Designing a minibinder against a DUF2019 domain-containing protein

The target was a DUF2019 domain-containing protein from Segnochrobactrum spirostomi.

Target sequence: MKRFHRTARRDVETEAQQRNGGTHMKRVALSRLSDDEIVGRFIDYSIEQEDMILEGRIGKVNRLYDRIEKLIEELRSREGDHRHALLPLLKHANPQVRLKAAWATLSLAPDDALAALKELADAQLYIQALDAGMTLINLERGIFVPK

Starting binder sequence: MSEEDKQLVKTLVQLLKWQFLKQQTSEEERDLIVKMMGELAKEIHEKLETSSLDEIIELIQEFAKVIADQIEKLNQ

The two are predicted to dock like this:
Amino acid sequence: MKRFHRTARRDVETEAQQRNGGTHMKRVALSRLSDDEIVGRFIDYSIEQEDMILEGRIGKVNRLYDRIEKLIEELRSREGDHRHALLPLLKHANPQVRLKAAWATLSLAPDDALAALKELADAQLYIQALDAGMTLINLERGIFVPK
Amino acid sequence: MSEEDKQLVKTLVQLLKWQFLKQQTSEEERDLIVKMMGELAKEIHEKLETSSLDEIIELIQEFAKVIADQIEKLNQ
């Protein structure tokens, strides 16, 4: 039986991206943000989402899913599909960031995103292993079809 | 299990339910998911005092496979 852990040590050294944390930046039209600003928010929301899961704040976890989806949709809508800006996050130090980046890039870079999901599914981290494992199952069965 | 672990289990169960329900699913699929999530909650409740956190997490993972299989059968 695989032994699981509640969380990995989180590394939050995205210093440039911390200046605008929280709900206030949600009100700025996403079309006005650079790719780098959107990536920064993606990282911040992903890390916050793990924190809210650990604290049992389900309503906030669900709202963060929606916020992250809106960031992905904005990048996808930009000419040439700017979701490529999320690909470096597949190697981010924080496992929740890696999970959300893999989710976001499955259609663009399926080999790299699947490798990240498989690594997380095999990790000894309760949150990411469960989510990644379920994502892989849903992909295989056609329940989840990446855009 | 500690109260912290029990809270984590409850949160993970809700996230599993949410992830299935956020897919574009039929009313029949939604009813199946709700029914099966209720079955999972009952099984977890019966095991909370006798099982480790690792065993409960594994149960949730196996149940996710069962739900996915049932949805696949509905769509055949």

All structures and changes in binding described here are computer predictions, not experimental observations.

Design 1. E4K/L12Y/L53M/I57R made predicted affinity fall sharply from that of the starting binder, the first parent. The binder's Leu12, Leu53 and Ile57 had covered a hydrophobic patch formed by the target's Phe4, Tyr126, Ile127 and Leu130. Added bulk and charge may have suited it poorly, but no reliable complex emerged to show which edit mattered.

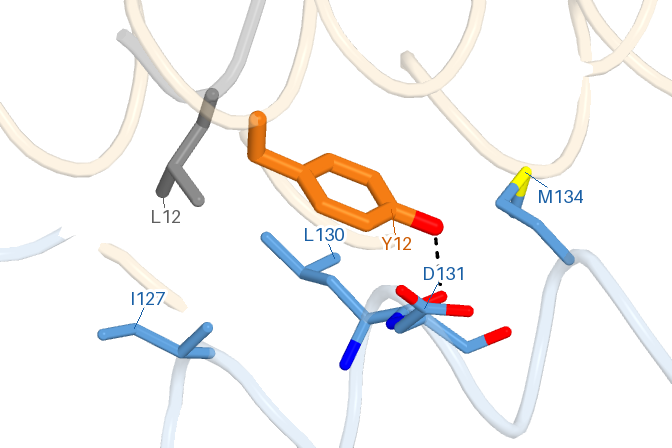
L12Y beside the target's Ile127, Leu130, Asp131 and Met134, with the old side chain gray, the new one orange and target residues blue. Throughout, dashed lines are the polar contacts of just the one model drawn; a bond that most other predictions lack is treated as absent in the text.

Design 2. With W18I/D54M/I60W/E72G, predicted affinity again fell steeply, and the binder's placement was uncertain. In the parent, Trp18 lay against the target's Asn62 and Tyr65, Asp54 hydrogen-bonded to its Tyr126 and Phe4 backbone, and Ile60 met its Leu130. Methionine cannot replace those bonds well, tryptophan needs more room and glycine weakens helices, so several causes were plausible.

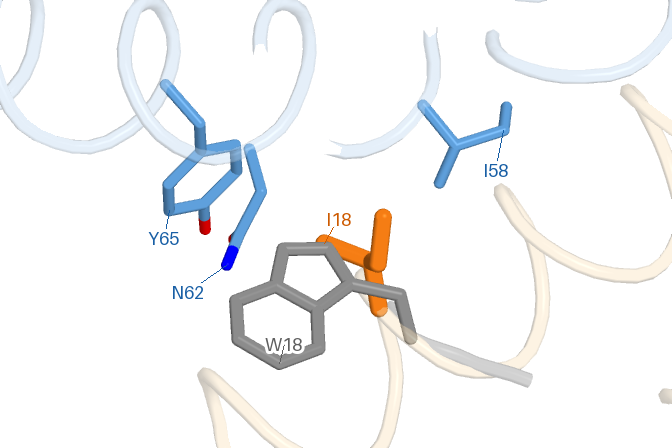
W18I near the target's Ile58, Asn62 and Tyr65.

Design 3. L12R/L15M/I60Y/Q61K also brought a large fall in predicted affinity, with no dependable binding arrangement. The binder's Leu15 had rested on the target's Ile53 and Val61, while Leu12 and Ile60 flanked the target's Leu130. A charge at 12 and a ring at 60 may have disrupted this nonpolar fit.

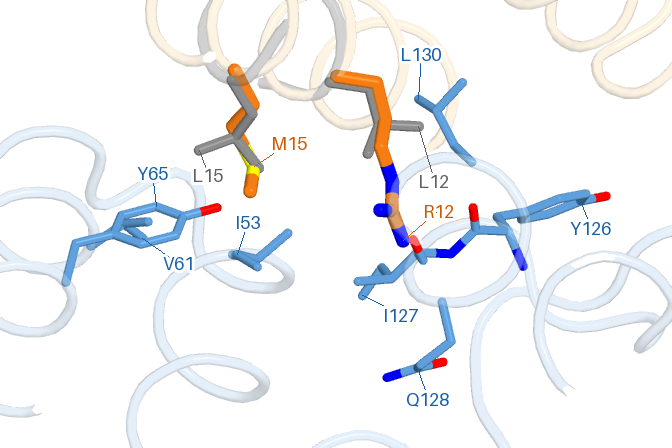
L12R/L15M, overlaid on the parent's pose, with target residues including Ile53, Val61, Ile127 and Leu130.

Design 4. Predicted affinity fell with E4Q/I60V. The binder's Val60 still reached the target's Leu130, but Gln4 lost the faint contact that Glu4 had made with the target's Arg6. Removing a negative charge near that arginine could have been the cost, although the edits were not separated. A new salt bridge from the binder's Glu72 to the target's Arg141 did not compensate.

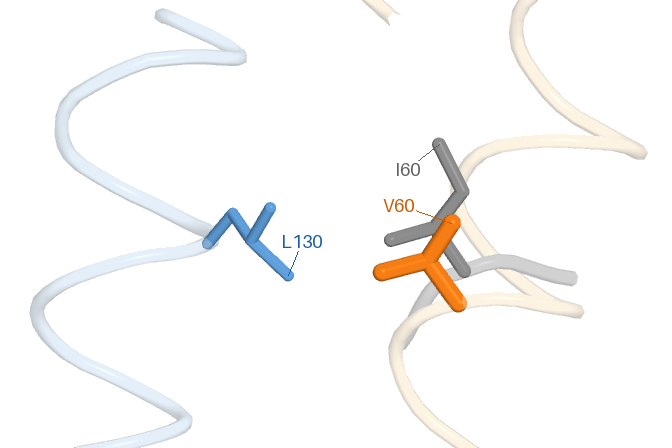
I60V next to the target's Leu130.

Design 5. D54E/I57V left predicted affinity about the same. On helix 3, the longer Glu54 lost both of the aspartate's hydrogen bonds, and the smaller Val57 kept the target's Tyr126 but no longer reached its Phe4. Gains elsewhere may have offset this: the binder's Leu12 met Tyr126, and its Glu72 paired with the target's Arg141.

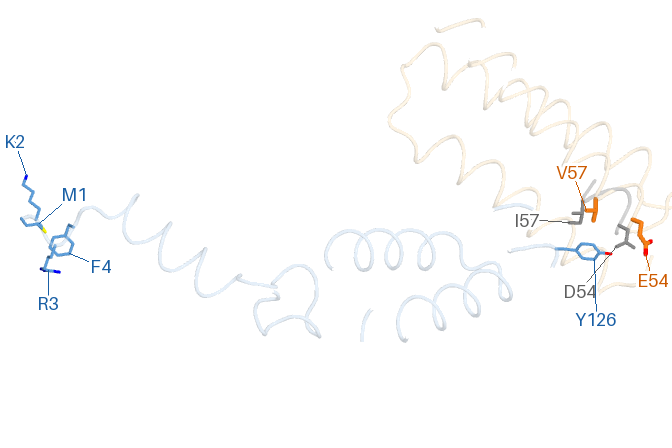
D54E/I57V near the target's Arg3, Phe4 and Tyr126.

Design 6. T11M/E58L sent predicted affinity far below the parent's. The binder's Thr11 had sat against the target's Ile53 and Ile58, whereas its Glu58 only grazed the target's Met1. Methionine may have been too long for position 11, though without a trustworthy modelled complex this remained a guess.

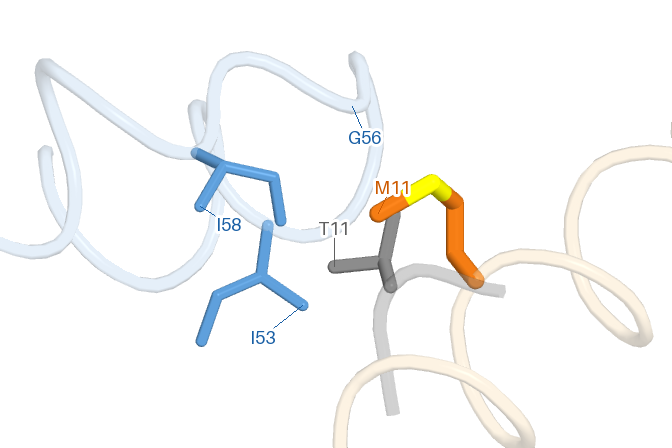
T11M beside the target's Ile53, Gly56 and Ile58.

Design 7. A41E raised predicted affinity and became the parent. Position 41, on helix 2, made no lasting target contact as either residue. The binder's Glu72 gained a salt bridge with the target's Arg141, but that had also appeared in designs 4 and 5 without a rise, so the contacts did not explain the result.

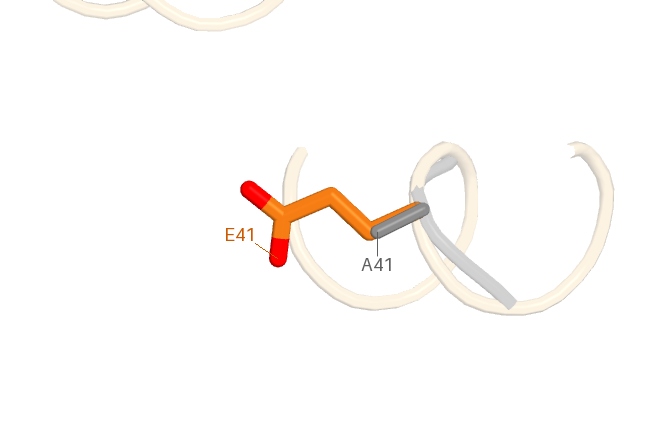
A41E, with no target residue close enough to be drawn.

Design 8. For E4D/S52L/D54F/I57V, predicted affinity fell. In the parent, Asp54 had a salt bridge with the target's Arg3 as well as its hydrogen bonds; Phe54 exchanged these for contact with the target's Met1. The shorter Asp4 only brushed the target's Arg6, Val57 again lost the target's Phe4, and the loop residue Leu52 made no steady contact. Weaker polar attachment to the target's N-terminal stretch may have contributed.

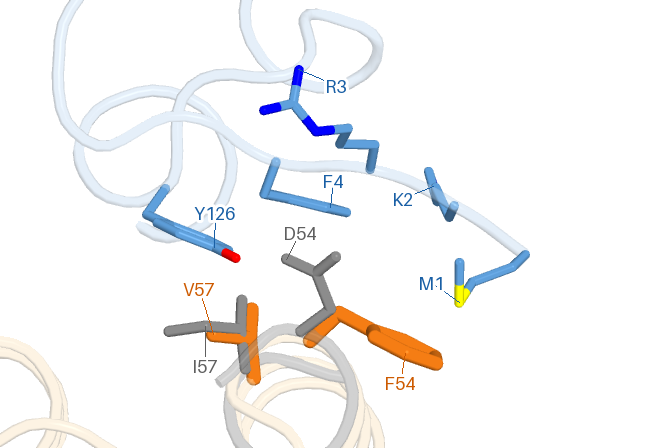
D54F/I57V with the target's Met1, Arg3, Phe4 and Tyr126.

Design 9. Predicted affinity rose with Q23L/I57V, and both edits were carried forward. The binder's Leu23 kept glutamine's contact with the target's Phe144 and added its Asn138, while Val57 held only its Tyr126. Leucine plausibly made a better neighbor for the aromatic ring. The binder also shifted, bringing its Trp18 against the target's Val61 and breaking its Asp5 salt bridge with the target's Arg6, so the gain could not be assigned to one contact.

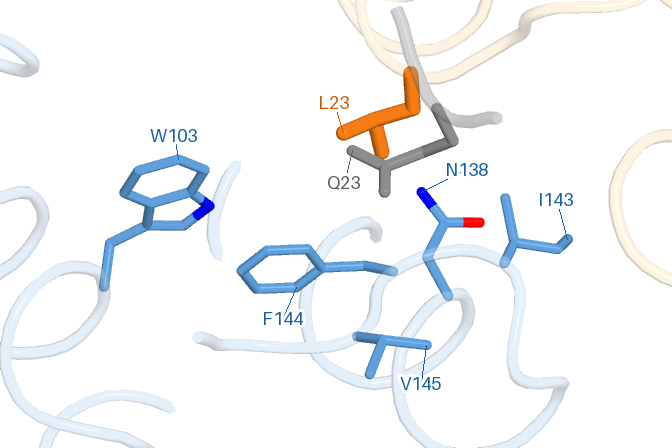
Q23L among target residues including Asn138, Ile143 and Phe144.

Design 10. L8K/Q14Y caused a steep fall in predicted affinity. The binder's Leu8 had lain against the target's Tyr126 and Ile127, but Lys8 found no steady partner; Tyr14 simply kept glutamine's contact with the target's Ile58. The binder moved, and its Lys22 lost the target's Asn62 and Asp66. Replacing a hydrophobic anchor with a charge seemed the likelier cause.

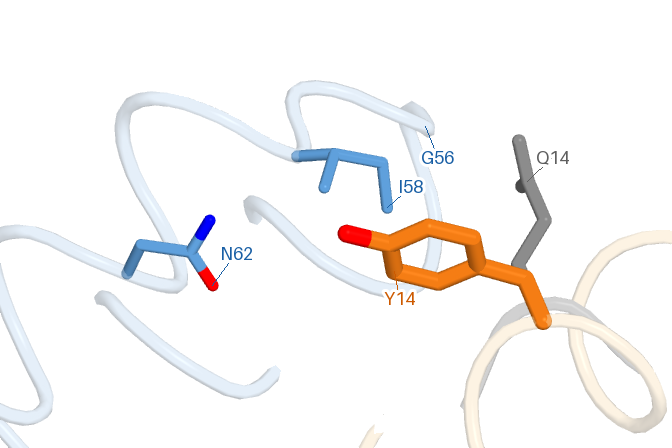
Q14Y near the target's Gly56, Ile58 and Asn62.

Design 11. With L16W/D69Y, predicted affinity fell a long way. The binder's Trp16 touched the target's Met134 as leucine had, but Tyr69 merely leaned on the target's Arg141, where aspartate had formed a salt bridge. The pose changed, and the binder's Trp18 and Lys22 lost their hydrogen bonds to the target's Asn62. Either the added bulk or the lost charge could have been responsible.

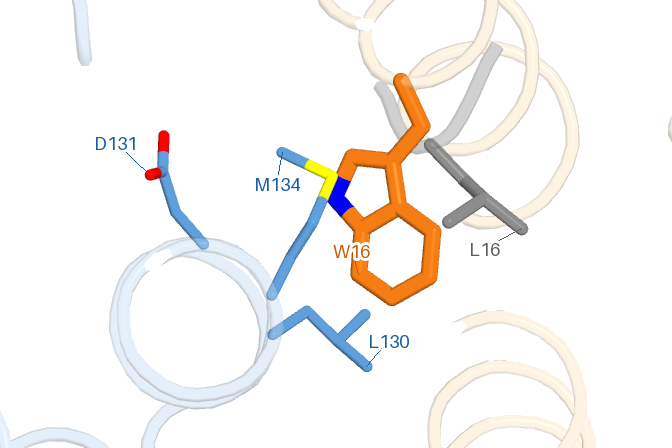
L16W beside the target's Leu130, Asp131 and Met134.

Design 12. V57M made essentially no difference to predicted affinity. The longer side chain reached the target's Leu130 as well as its Tyr126, while helix 1 gained some contacts and lost others. Position 57 appeared to tolerate nonpolar residues of different lengths, and the parent kept valine.

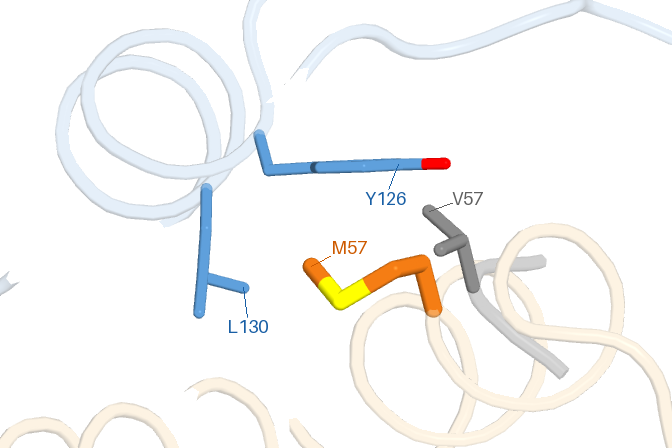
V57M against the target's Tyr126 and Leu130.

Design 13. T11N/K22R lifted predicted affinity, giving a new parent. Where Thr11 had simply touched the target's Ile53, Asn11 hydrogen-bonded to the backbone of its Ile53 and Leu54, a role that suits a short amide. The binder's Arg22 kept lysine's contacts with the target's Asn62 and Tyr65 but lacked the salt bridge to its Asp66. The binder's Glu4, Asp5 and Leu8 also regained the target's Arg6. The new backbone bonds probably helped, though neither edit was tested alone.

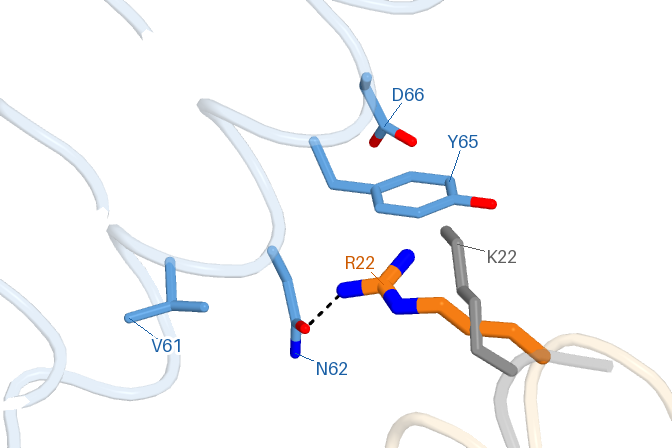
K22R with the target's Val61, Asn62, Tyr65 and Asp66.

Design 14. Q14D/W18I/M37H/I60V produced a rise in predicted affinity, and all four edits entered the parent. Trp18 had contacted only the target's Asn62, whereas Ile18 nestled among its Ile58, Val61 and Tyr65, suggesting a better nonpolar fit. Asp14 and Val60 kept their target partners, Ile58 and Leu130, and His37 made no steady contact. The binder's Ala64 also reached the target's Met134. W18I and I60V had appeared in designs 2 and 4, respectively, so a group's outcome was a poor guide to each member.

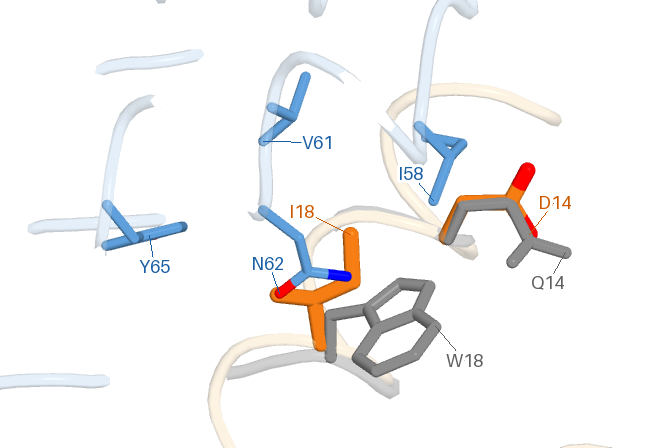
W18I/Q14D near the target's Ile58, Val61, Asn62 and Tyr65.

Design 15. Predicted affinity held level with L21E/S52T, and the parent stayed. Neither binder position, one on helix 1 and one in a loop, engaged the target steadily before or after, which fit the neutral result.

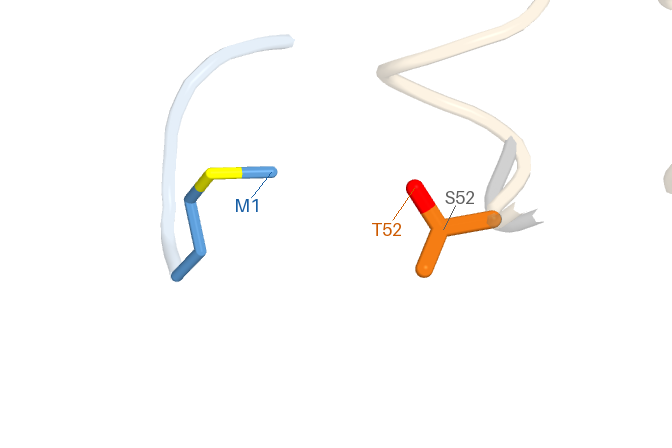
S52T near the target's Met1.

Design 16. D14S/E72Q left predicted affinity roughly unchanged and was not kept. The binder's Ser14 still touched the target's Ile58, and Gln72 stayed against the target's Arg141 without the salt bridge. That bridge seemed dispensable, perhaps because the binder's Asp69 also paired with this arginine.

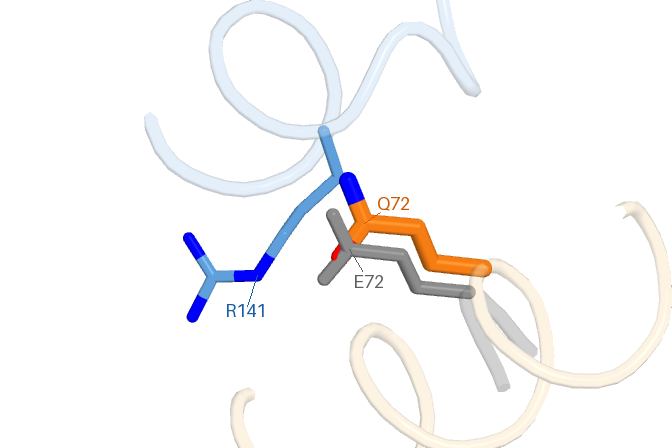
E72Q beside the target's Arg141.

The best overall was design 14, carrying T11N/Q14D/W18I/K22R/Q23L/M37H/A41E/I57V/I60V. Its predicted affinity was far above the starting binder's, and its interface was modelled with confidence.

Final binder sequence: MSEEDKQLVKNLVDLLKIQFLRLQTSEEERDLIVKMHGELEKEIHEKLETSSLDEIVELVQEFAKVIADQIEKLNQ

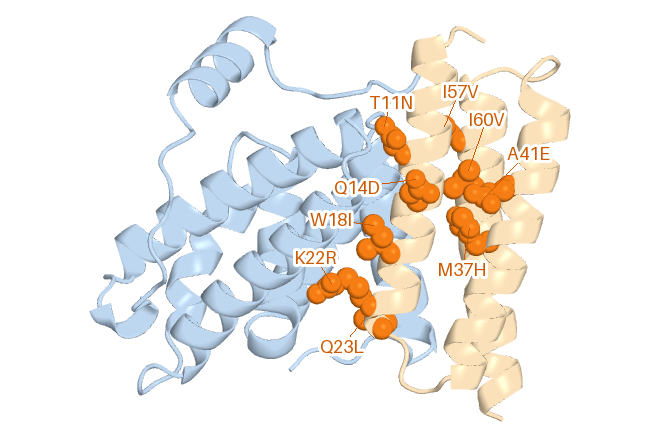
The final complex, with the target pale blue, the binder pale orange and side chains that differ from the start as orange spheres.

The predictions favored a binder whose helices 1 and 3 laid medium-sized aliphatic side chains on the target's hydrophobic surface. Binder positions 8, 12, 53, 57 and 60 covered the target's Tyr126, Ile127 and Leu130. The binder's Leu15 and Ile18 met the target's Ile53, Ile58, Val61 and Tyr65, its Leu16 and Phe20 met Met134, and its Leu23 met Ile143 and Phe144.

Around that core, the favored binder had Asn11 bonding to the target's backbone, Asp54 bonding to its Tyr126, and Arg22 reaching its Asn62 and, in the final model, Asp66 and Glu69. Acidic binder residues at 4 and 5 faced the target's Arg6, and those at 69 and 72 faced its Arg141. The predictions argued against positive charges at binder positions 8, 12 and 57, large aromatics at 12, 16, 54 and 60, methionine at 11, and losing the acid at 4 or 69, though each of these warnings came from edits made in combination.